Target, a PRC-barrel domain-containing protein from Euzebya: MSAITERTDIARIIQTRPEQLKDFTVKAIDGEAGHVSGHQDEVDDRHLVVHAGGRFFGKDLVIEVDAIDRVDPENQEIHVDRIVDWVKSSPRLGA

Starting antibody Fv: VH: EVQLQQSGAELVKPGASVKLSCTASGFTFTTSDMHWVKQRPEQGLEWIGRIDPSNGATKYDPKFQGKATITADTSSNSAYLQLSSLTSEDTAVYYCSRYESYTRYAYWGQGTLVTVSA VL: DIQMTQSPSSLSASLGGKVTITCKASQDVDLDVAWYQHKPGKGPRLLIHYADELQPGIPSRFSGSGSGRDYSFSISNLEPEDIATYYCLQDHDLVTFGGGTKLEIK

This is the structural model for those sequences.
């Protein structure tokens, strides 16, 4: 299954069924930034919740969907056109 | 008030099974994993495993595969740890724990003592 | 599995002093390290997670640092209530704990 790079297709997947993306690796341009969290019900359809750090004591961060430039279902990856530090500096869920 | 309340102490015979409970209050139960941890007096903590209450997915330390089974019940906001084929090495205090990222707090149950005695 | 090698196994230090405890992971754990305090008869108390983030209510005299495989934990201005055993853990892949460091204050 090929990667999804069309903006309308990316927006549709995130807006309609974001739970299907749970645990996808979030890849920044300079490395891995985290994984898609299961807390998507706590944000609107313009945001994605990303879990950064370890599974026990990591943190849930909120990024804008506009940062996503590619969804790769075959490798279970979401690619953002930002650096890791941008993702990790994003607001925490509930902030 | 936010808390994790664990079931009471257990005295069990070798070879039996036991099921411990951990009930969450003041949380949205499905938003964070529930972890189980074993503590023996002369050893530090050992991580047994965790469950994602939203979908029931589990992960275990290999040392506890076949020994431990973790489940959750969203209708009662409870997680459970079942220990099978008990031996004296299973005598320990067992804790449930969860971390809430938006409060930045690690919550621990009070612990449940399991004593395995012939 | 990832092993956490914690050093030293015991320490003795003076009130008001500073101690440093180290943990080395068997592979890169990308800051997924926490430190907790354990006192007899009490449950664990998380002090630091994500290598250097203090938990709410923990005094700033506790600190953590490190990257990759090498992590450190320090207590400055030691107080009598700091007598405890301290453990590191990693939660990058599964969760594994260091062997612990017993701190005594002379």
């Amino acid at each position: 299954m090929s990667a999804i790079t069309e903006r309308t297709d990316i927006a549709r997947i995130i807006q309609t069924r974001p739970e299907q993306l749970k645990d996808f690796t979030v890849k920044a341009i300079d490395g891995e930034a985290g994984h898609v969290s299961g807390h998507q019900d706590e944000v609107d359809d313009r945001h994605l919740v990303v879990h950064a750090g370890g599974r026990f004591f990591g943190k849930d961060l909120v990024i804008e969907v506009d940062a996503i430039d590619r969804v790769d279902p075959e490798n279970q990856e979401i690619h953002v056109d930002r650096i890791v530090d941008w993702v990790k500096s994003s607001p925490r869920l509930g902030a | 008030e936010v808390q994790l309340q664990q079931s009471g102490a257990e005295l069990v015979k070798p070879g039996a099974s036991v099921k411990l409970s951990c009930t969450a209050s003041g949380f949205t139960f499905t938003t964070s994993d529930m972890h189980w941890v074993k503590q023996r007096p002369e050893q530090g903590l050992e991580w047994i495993g965790r469950i994602d209450p939203s979908n029931g997915a589990t992960k275990y330390d290999p040392k506890f595969q076949g020994k431990a089974t973790i489940t959750a019940d969203t209708s009662s906001n409870s997680a459970y740890l079942q220990l099978s084929s008990l031996t004296s090495e299973d005598t320990a205090v067992y804790y449930c724990s969860r971390y809430e990222s938006y409060t930045r707090y690690a919550y621990w149950g009070q612990g449940t003592l399991v004593t395995v005695s012939a | 599995d990832i092993q956490m090698t914690q050093s030293p196994s015991s320490l003795s230090a003076s009130l008001g002093g500073k101690v440093t405890i180290t943990c080395k992971a068997s592979q890169d754990v990308d800051l997924d390290v926490a430190w907790y305090q354990h006192k007899p008869g009490k449950g664990p108390r998380l002090l630091i997670h994500y290598a250097d983030e203090l938990q709410p209510g923990i005094p700033s005299r506790f600190s953590g640092s490190g990257s990759g495989r090498d992590y450190s934990f320090s207590i400055s201005n030691l107080e009598p209530e700091d007598i405890a055993t301290y453990y590191c853990l990693q939660d990058h892949d599964l969760v594994t704990f260091g062997g612990g460091t017993k701190l005594e204050i002379k």

The site centred on the target loop from Gly53 to Gly58, which includes Arg55, Phe56 and Phe57. Around it lay Lys22, His39, Lys59, Asp60, Arg92 and Leu93. Antibody residues carry H: or L: for the heavy or light chain and are numbered sequentially along each, while unprefixed residues belong to the target. No affinities were measured, so every structure and outcome here is a prediction.

## Mutant 1: H:Ser101Leu

H:Ser101, in CDR-H3, sat against Asp60. With leucine there, the antibody was predicted to bind less strongly than the starting design. The mutant could not be placed on the target with confidence. A bulky hydrocarbon was plausibly a poor neighbour for a carboxylate.

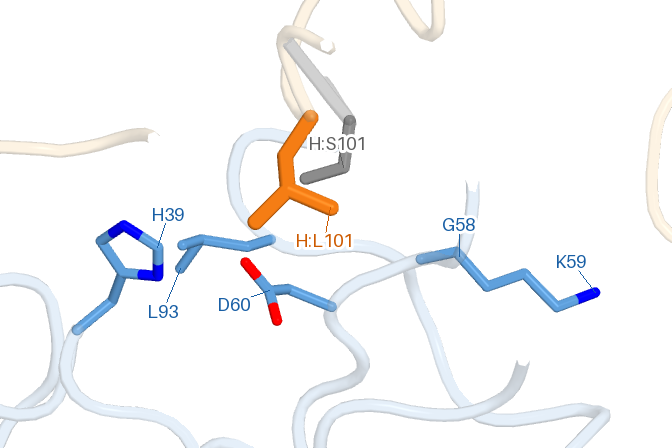
H:Ser101Leu overlaid on the earlier pose near Lys59 and Asp60, with the old side chain gray, the new one orange and target residues blue. Dashes in these pictures mark polar contacts in a single prediction; the description keeps to bonds found in a majority of the models.

## Mutant 2: H:Thr31Tyr

H:Thr31, in CDR-H1, rested on His39 and shared a backbone hydrogen bond with it. Tyrosine was predicted to leave binding about the same, and was not kept. It still touched His39 and reached Asp41 with a hydrogen bond, but the backbone bond was gone, so the two may have cancelled.

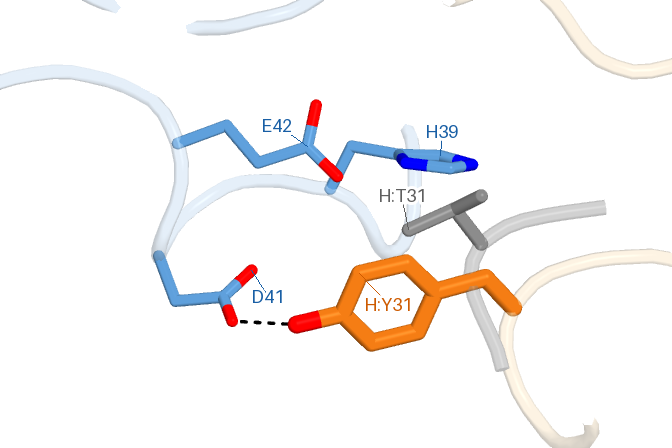
H:Thr31Tyr with His39, Asp41 and Glu42.

## Mutant 3: H:Thr31Asp/H:Ser32Leu/L:Asp91Lys

H:Thr31 held His39, which H:Ser32 only grazed. L:Asp91, in CDR-L3, lay against Gly54 and Phe56 and hydrogen-bonded to the backbone from Arg55 to Phe57. Predicted binding was impaired, and no reliable pose emerged. Charge reversal at L:91 was a reasonable suspect, since lysine cannot accept hydrogen bonds from backbone amides as aspartate can, but no edit was tested alone.

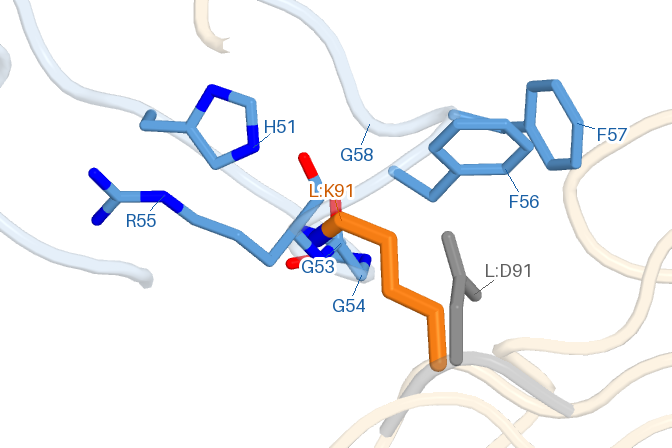
L:Asp91Lys overlaid on the earlier pose beside the Gly53 to Gly58 loop.

## Mutant 4: H:Tyr99Leu

H:Tyr99, in CDR-H3, packed against Phe57. The leucine mutant was computed to bind more weakly than the working design, and its placement was uncertain. Leucine is hydrophobic too, but it probably could not replace the reach and flat face of an aromatic ring.

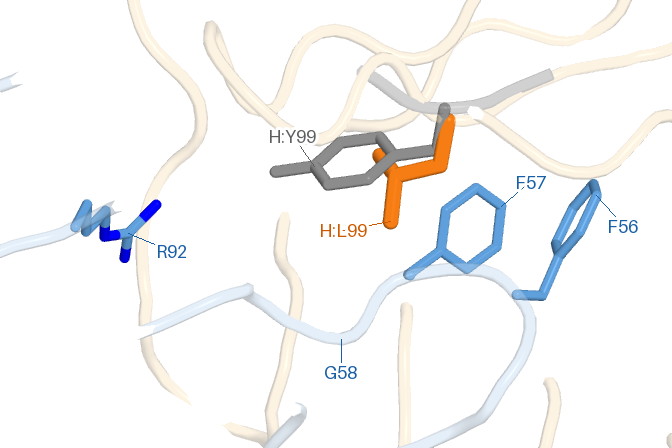
H:Tyr99Leu overlaid on the earlier pose near Phe56 and Phe57.

## Mutant 5: H:Ser101Thr

This edit added just a methyl group to the serine beside Asp60. The modelling suggested poorer binding, again without a trustworthy pose. Because threonine keeps the hydroxyl, polarity alone could not explain both results here. More likely, the position had little tolerance for bulk or branching.

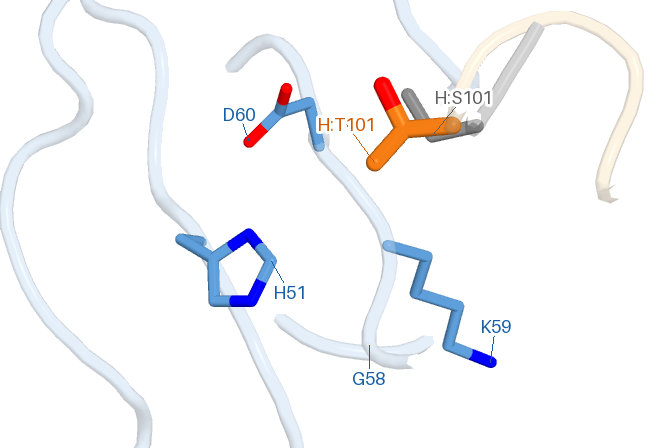
H:Ser101Thr overlaid on the earlier pose near Gly58, Lys59 and Asp60.

## Mutant 6: L:Leu89Phe

L:Leu89, at the base of CDR-L3, was among the residues enclosing Phe57. With phenylalanine, the predicted hold on the target loosened, and the pose became unreliable. The larger ring may have taken space that Phe57 needed.

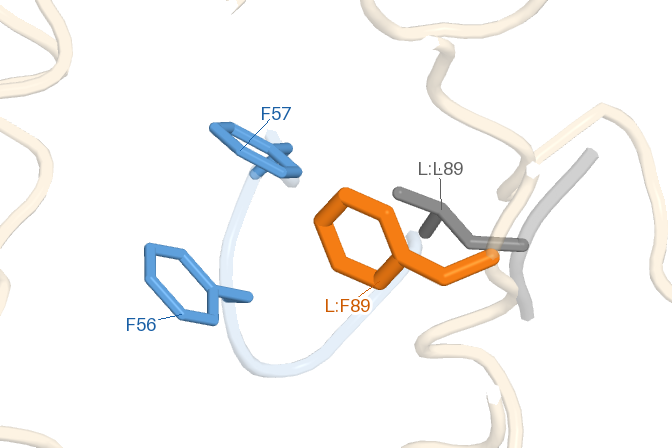
L:Leu89Phe with Phe56 and Phe57.

## Mutant 7: H:Ser32Gly/H:Tyr102Leu/L:Val33Leu

H:Ser32 grazed His39, H:Tyr102 in CDR-H3 brushed Leu93, and L:Val33 in CDR-L1 had no consistent target contact. Together the edits were predicted to strengthen binding, and this became the working design.

H:Leu102 packed against Glu42 and Leu93, while H:Gly32 and L:Leu33 made no lasting contact. H:Glu100 gained a hydrogen bond to His39, H:Thr31 reached Gly38, and L:Leu89 touched Phe56. In exchange, the backbone bonds from H:Thr31 to His39 and from L:Asp91 to Arg55 disappeared, as did the packing of L:Asp32 on Gly54. A better fit at H:102 was the most visible explanation, although the other edits could have helped by adjusting their loops.

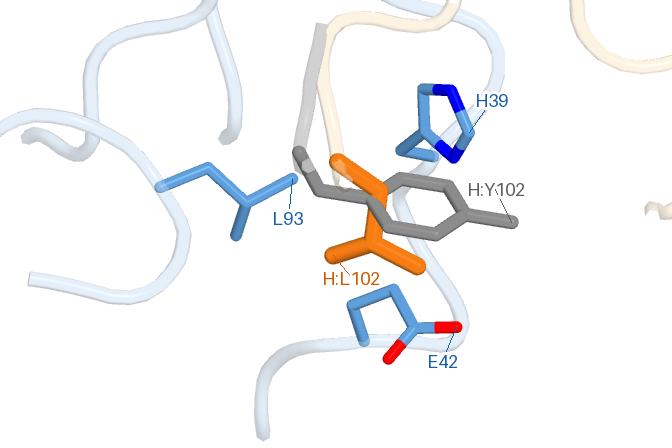
H:Tyr102Leu near His39, Glu42 and Leu93, with the old binder overlaid on the new pose.

## Mutant 8: H:Tyr99Val

In the new working design, H:Tyr99 still lay against Phe57. Valine was predicted to make a far poorer binder, for which no dependable pose was found. Being shorter than leucine, it presumably left even more of the ring's space empty.

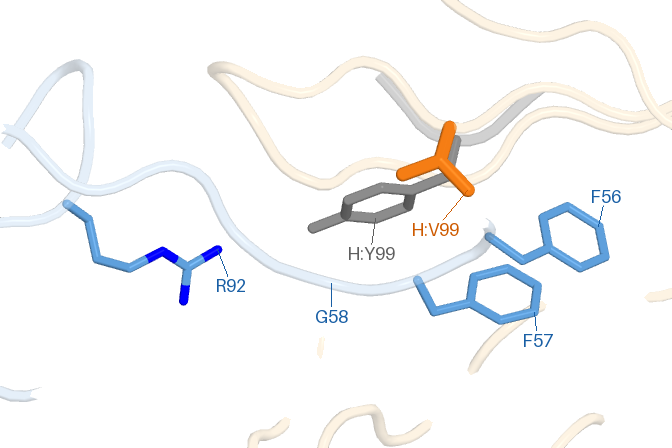
H:Tyr99Val overlaid on the earlier pose near Phe56 and Phe57.

## Mutant 9: H:Arg104Lys

H:Arg104, in CDR-H3, leaned on Arg92 despite their shared positive charge. Predicted binding was essentially unchanged, so arginine stayed. Lysine only skimmed Arg92, Leu93 and Gly94, and the framework residue L:Tyr36 lost touch with Phe57. Looser packing may have been offset by less repulsion.

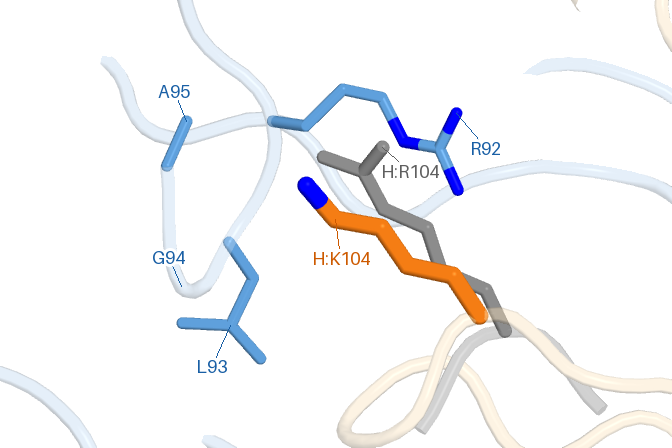
H:Arg104Lys with Arg92, Leu93 and Gly94.

## Mutant 10: H:Asp52Glu

H:Asp52, in CDR-H2, formed a salt bridge with Lys22 while lying near the like-charged Asp23. The glutamate mutant was computed to bind about as strongly as the working design and was not adopted. The longer acid paired with Arg55 instead and remained close to Asp23. Apart from small packing shifts in the light chain, it looked like an even trade of salt bridges.

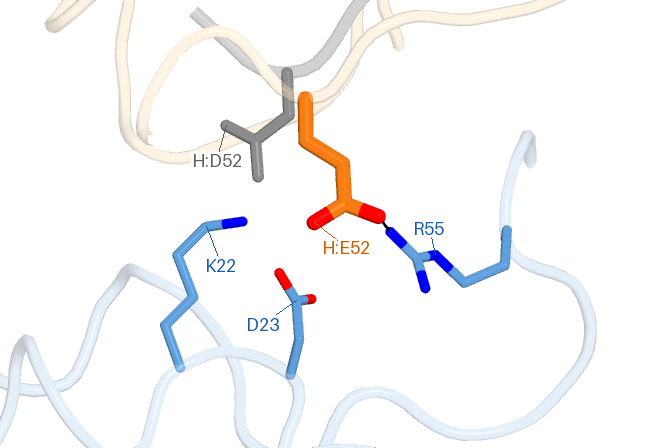
H:Asp52Glu with Lys22, Asp23 and Arg55.

## Mutant 11: H:His35Met

H:His35, in CDR-H1, packed against Phe56. The models suggested better binding with methionine, and the edit was carried forward.

H:Met35 kept that contact while the surroundings rearranged. H:Asp33 and H:Tyr99 now met Phe56, whereas H:Ser97, L:Leu89 and L:Asp91 no longer did, and L:Asp32 packed on Gly54. A flexible, nonpolar side chain probably accommodated the phenyl ring better than a polar imidazole had.

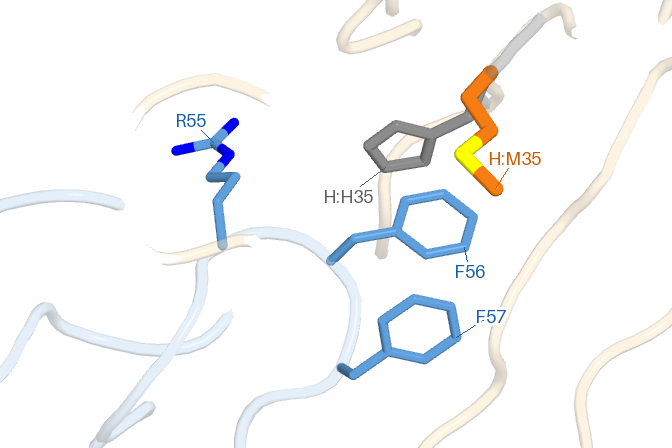
H:His35Met with Arg55, Phe56 and Phe57.

## Mutant 12: L:Ala34Ser/L:Glu53Ala/L:Leu89His

L:Ala34 lightly touched Phe57, L:Leu89 packed against it, and L:Glu53 in CDR-L2 formed salt bridges with Lys59 and Arg92. With these edits the predicted hold loosened greatly, leaving no credible pose. The mutant had both a more polar pocket for Phe57 and no acid at L:53. Either change could have been costly, and their shares could not be separated.

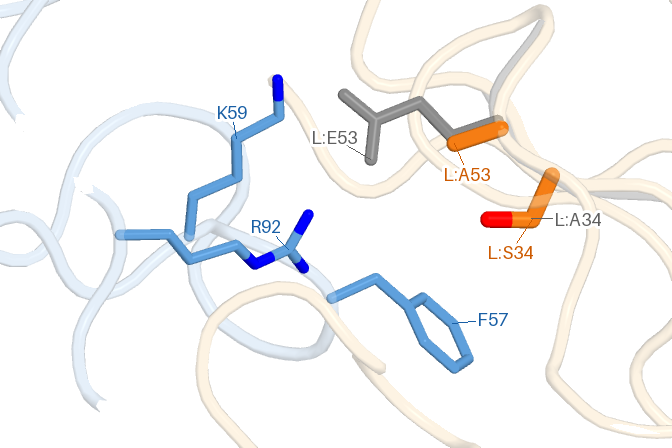
L:Glu53Ala and L:Ala34Ser overlaid on the earlier pose near Phe57, Lys59 and Arg92.

## Mutant 13: H:Tyr99Phe/H:Ser101His/L:Tyr50Lys

H:Tyr99 touched Phe56 and Phe57, H:Ser101 hydrogen-bonded to Asp60, and L:Tyr50 in CDR-L2 lay along Lys59. This combination was expected to bind less strongly and was dropped.

H:Phe99 kept both aromatic partners. H:His101 touched Phe57 and Asp60, but its hydrogen bond went to the Phe57 backbone, while L:His49 lost its own bond there. L:Lys50 made only faint contact with Gly53 and Lys59. Losing the Asp60 bond and putting a lysine near Lys59 were both plausible costs, so the result said little about phenylalanine at H:99.

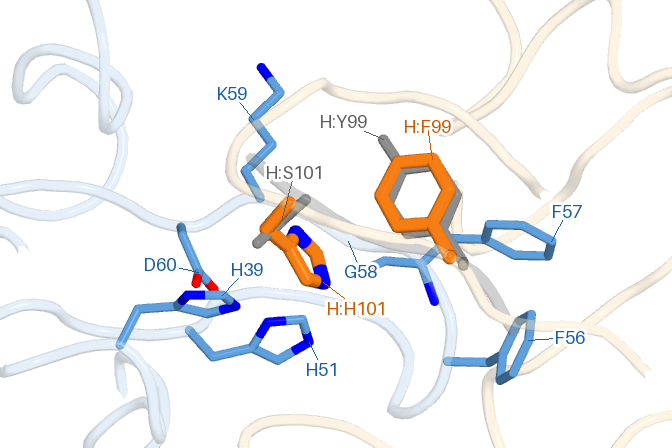
H:Ser101His and H:Tyr99Phe with Phe56, Phe57 and Asp60.

## Mutant 14: H:Arg50Asp/H:Tyr99Leu/L:His49Tyr

H:Arg50, in CDR-H2, sat against the like-charged Arg55, and H:Tyr99 touched both phenylalanines. The framework residue L:His49 hydrogen-bonded to Arg92 and the Phe57 backbone. The edits were predicted to leave a far poorer binder.

Some new contacts looked attractive: H:Asp50 formed a salt bridge with Arg55, and L:Tyr49 packed on Phe57 and bonded to Arg92. However, H:Leu99 no longer reached Phe57, H:Met35 left Phe56, H:Thr31 left Gly38 and His39, and H:Lys59 came close to the like-charged Arg55. Since H:Tyr99Leu had already lowered predicted binding alone, it probably contributed here.

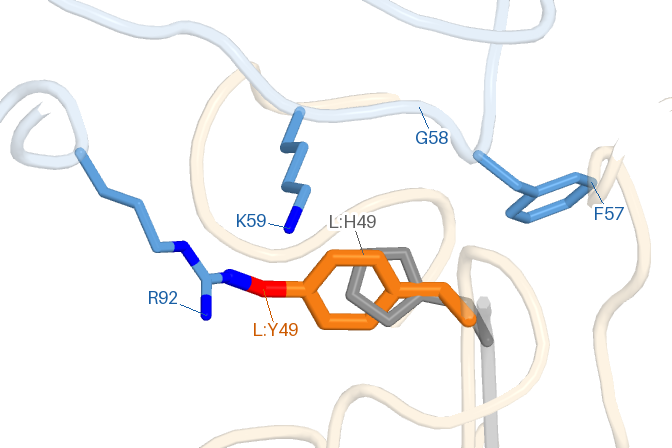
L:His49Tyr with Phe57, Lys59 and Arg92.

## Mutant 15: L:His49Leu

This time the histidine bonded to Arg92 and the Phe57 backbone was changed alone. Predicted binding improved, and the mutant became the working design.

L:Leu49 gave up both hydrogen bonds and packed against Phe57, while neighbouring L:Tyr50 took over the backbone bond. L:Glu53 lost its salt bridge to Lys59. A more hydrophobic wall around Phe57 apparently outweighed the polar losses, perhaps because the backbone still had a partner.

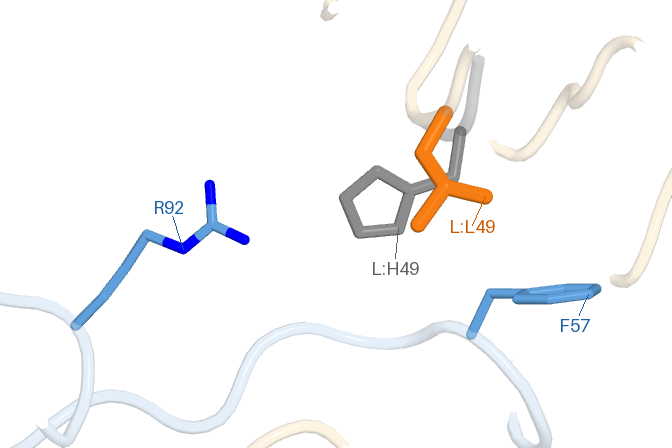
L:His49Leu with Phe57 and Arg92.

## Mutant 16: H:Tyr99Val

Valine was tried again, with H:Tyr99 now contacting both Phe56 and Phe57. The mutant was computed to bind far more weakly than the working design and was discarded. H:Val99 still touched both rings, H:Ser54 gained a hydrogen bond to Lys22, and H:Thr31 lost Gly38. These changes did not explain so large a drop, though valine presumably covered the rings much less fully.

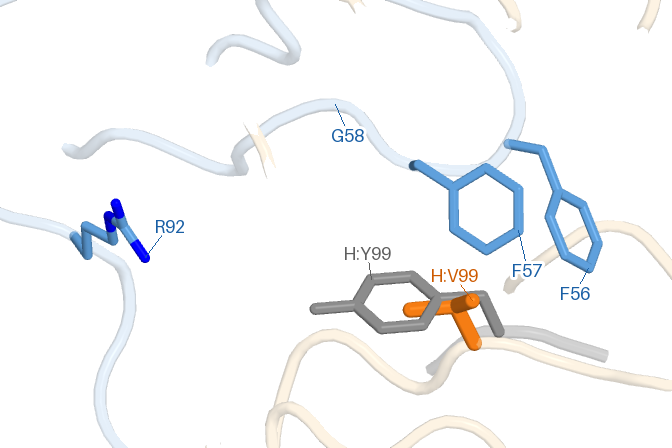
H:Tyr99Val with Phe56 and Phe57.

## The final design and the site's preferences

The best design was mutant 15, carrying H:Ser32Gly/H:His35Met/H:Tyr102Leu/L:Val33Leu/L:His49Leu. It was predicted to bind far better than the start, with moderate confidence in the modelled interface.

Final sequence: VH: EVQLQQSGAELVKPGASVKLSCTASGFTFTTGDMMWVKQRPEQGLEWIGRIDPSNGATKYDPKFQGKATITADTSSNSAYLQLSSLTSEDTAVYYCSRYESLTRYAYWGQGTLVTVSA VL: DIQMTQSPSSLSASLGGKVTITCKASQDVDLDLAWYQHKPGKGPRLLILYADELQPGIPSRFSGSGSGRDYSFSISNLEPEDIATYYCLQDHDLVTFGGGTKLEIK

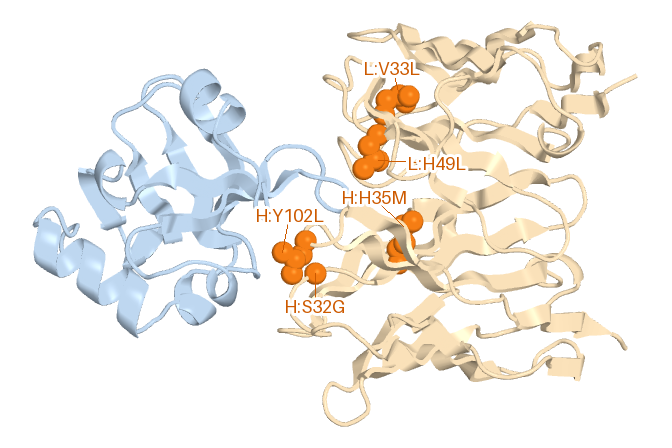
The whole final complex, with the target pale blue, the binder pale orange and side chains that differ from the start as orange spheres.

Above all, the predictions favoured a snug, hydrophobic setting for Phe56 and Phe57. That meant methionine at H:35, leucine at L:49 and L:89, and the tyrosine at H:99 spanning both rings, with L:Tyr36 and L:Leu46 also lining the Phe57 pocket. Each of the two isolated gains replaced a histidine here with a nonpolar residue.

Around that core, the favoured design kept a small serine at H:101 for Asp60, and L:Asp91 and L:Tyr50 for the loop's backbone. Acids at H:33, H:52 and L:53 met Arg55, Lys22 and Arg92. Leucine at H:102 covered Leu93, although the evidence for it, as for L:91, L:50 and L:53, came only from combined edits. The substitutions tried alone at H:31, H:52 and H:104 made little difference.

The predictions argued against aliphatic replacements at H:99, extra bulk at H:101 and phenylalanine at L:89. Less certainly, they also disfavoured lysine at L:50 or L:91 and polar residues in the Phe57 pocket.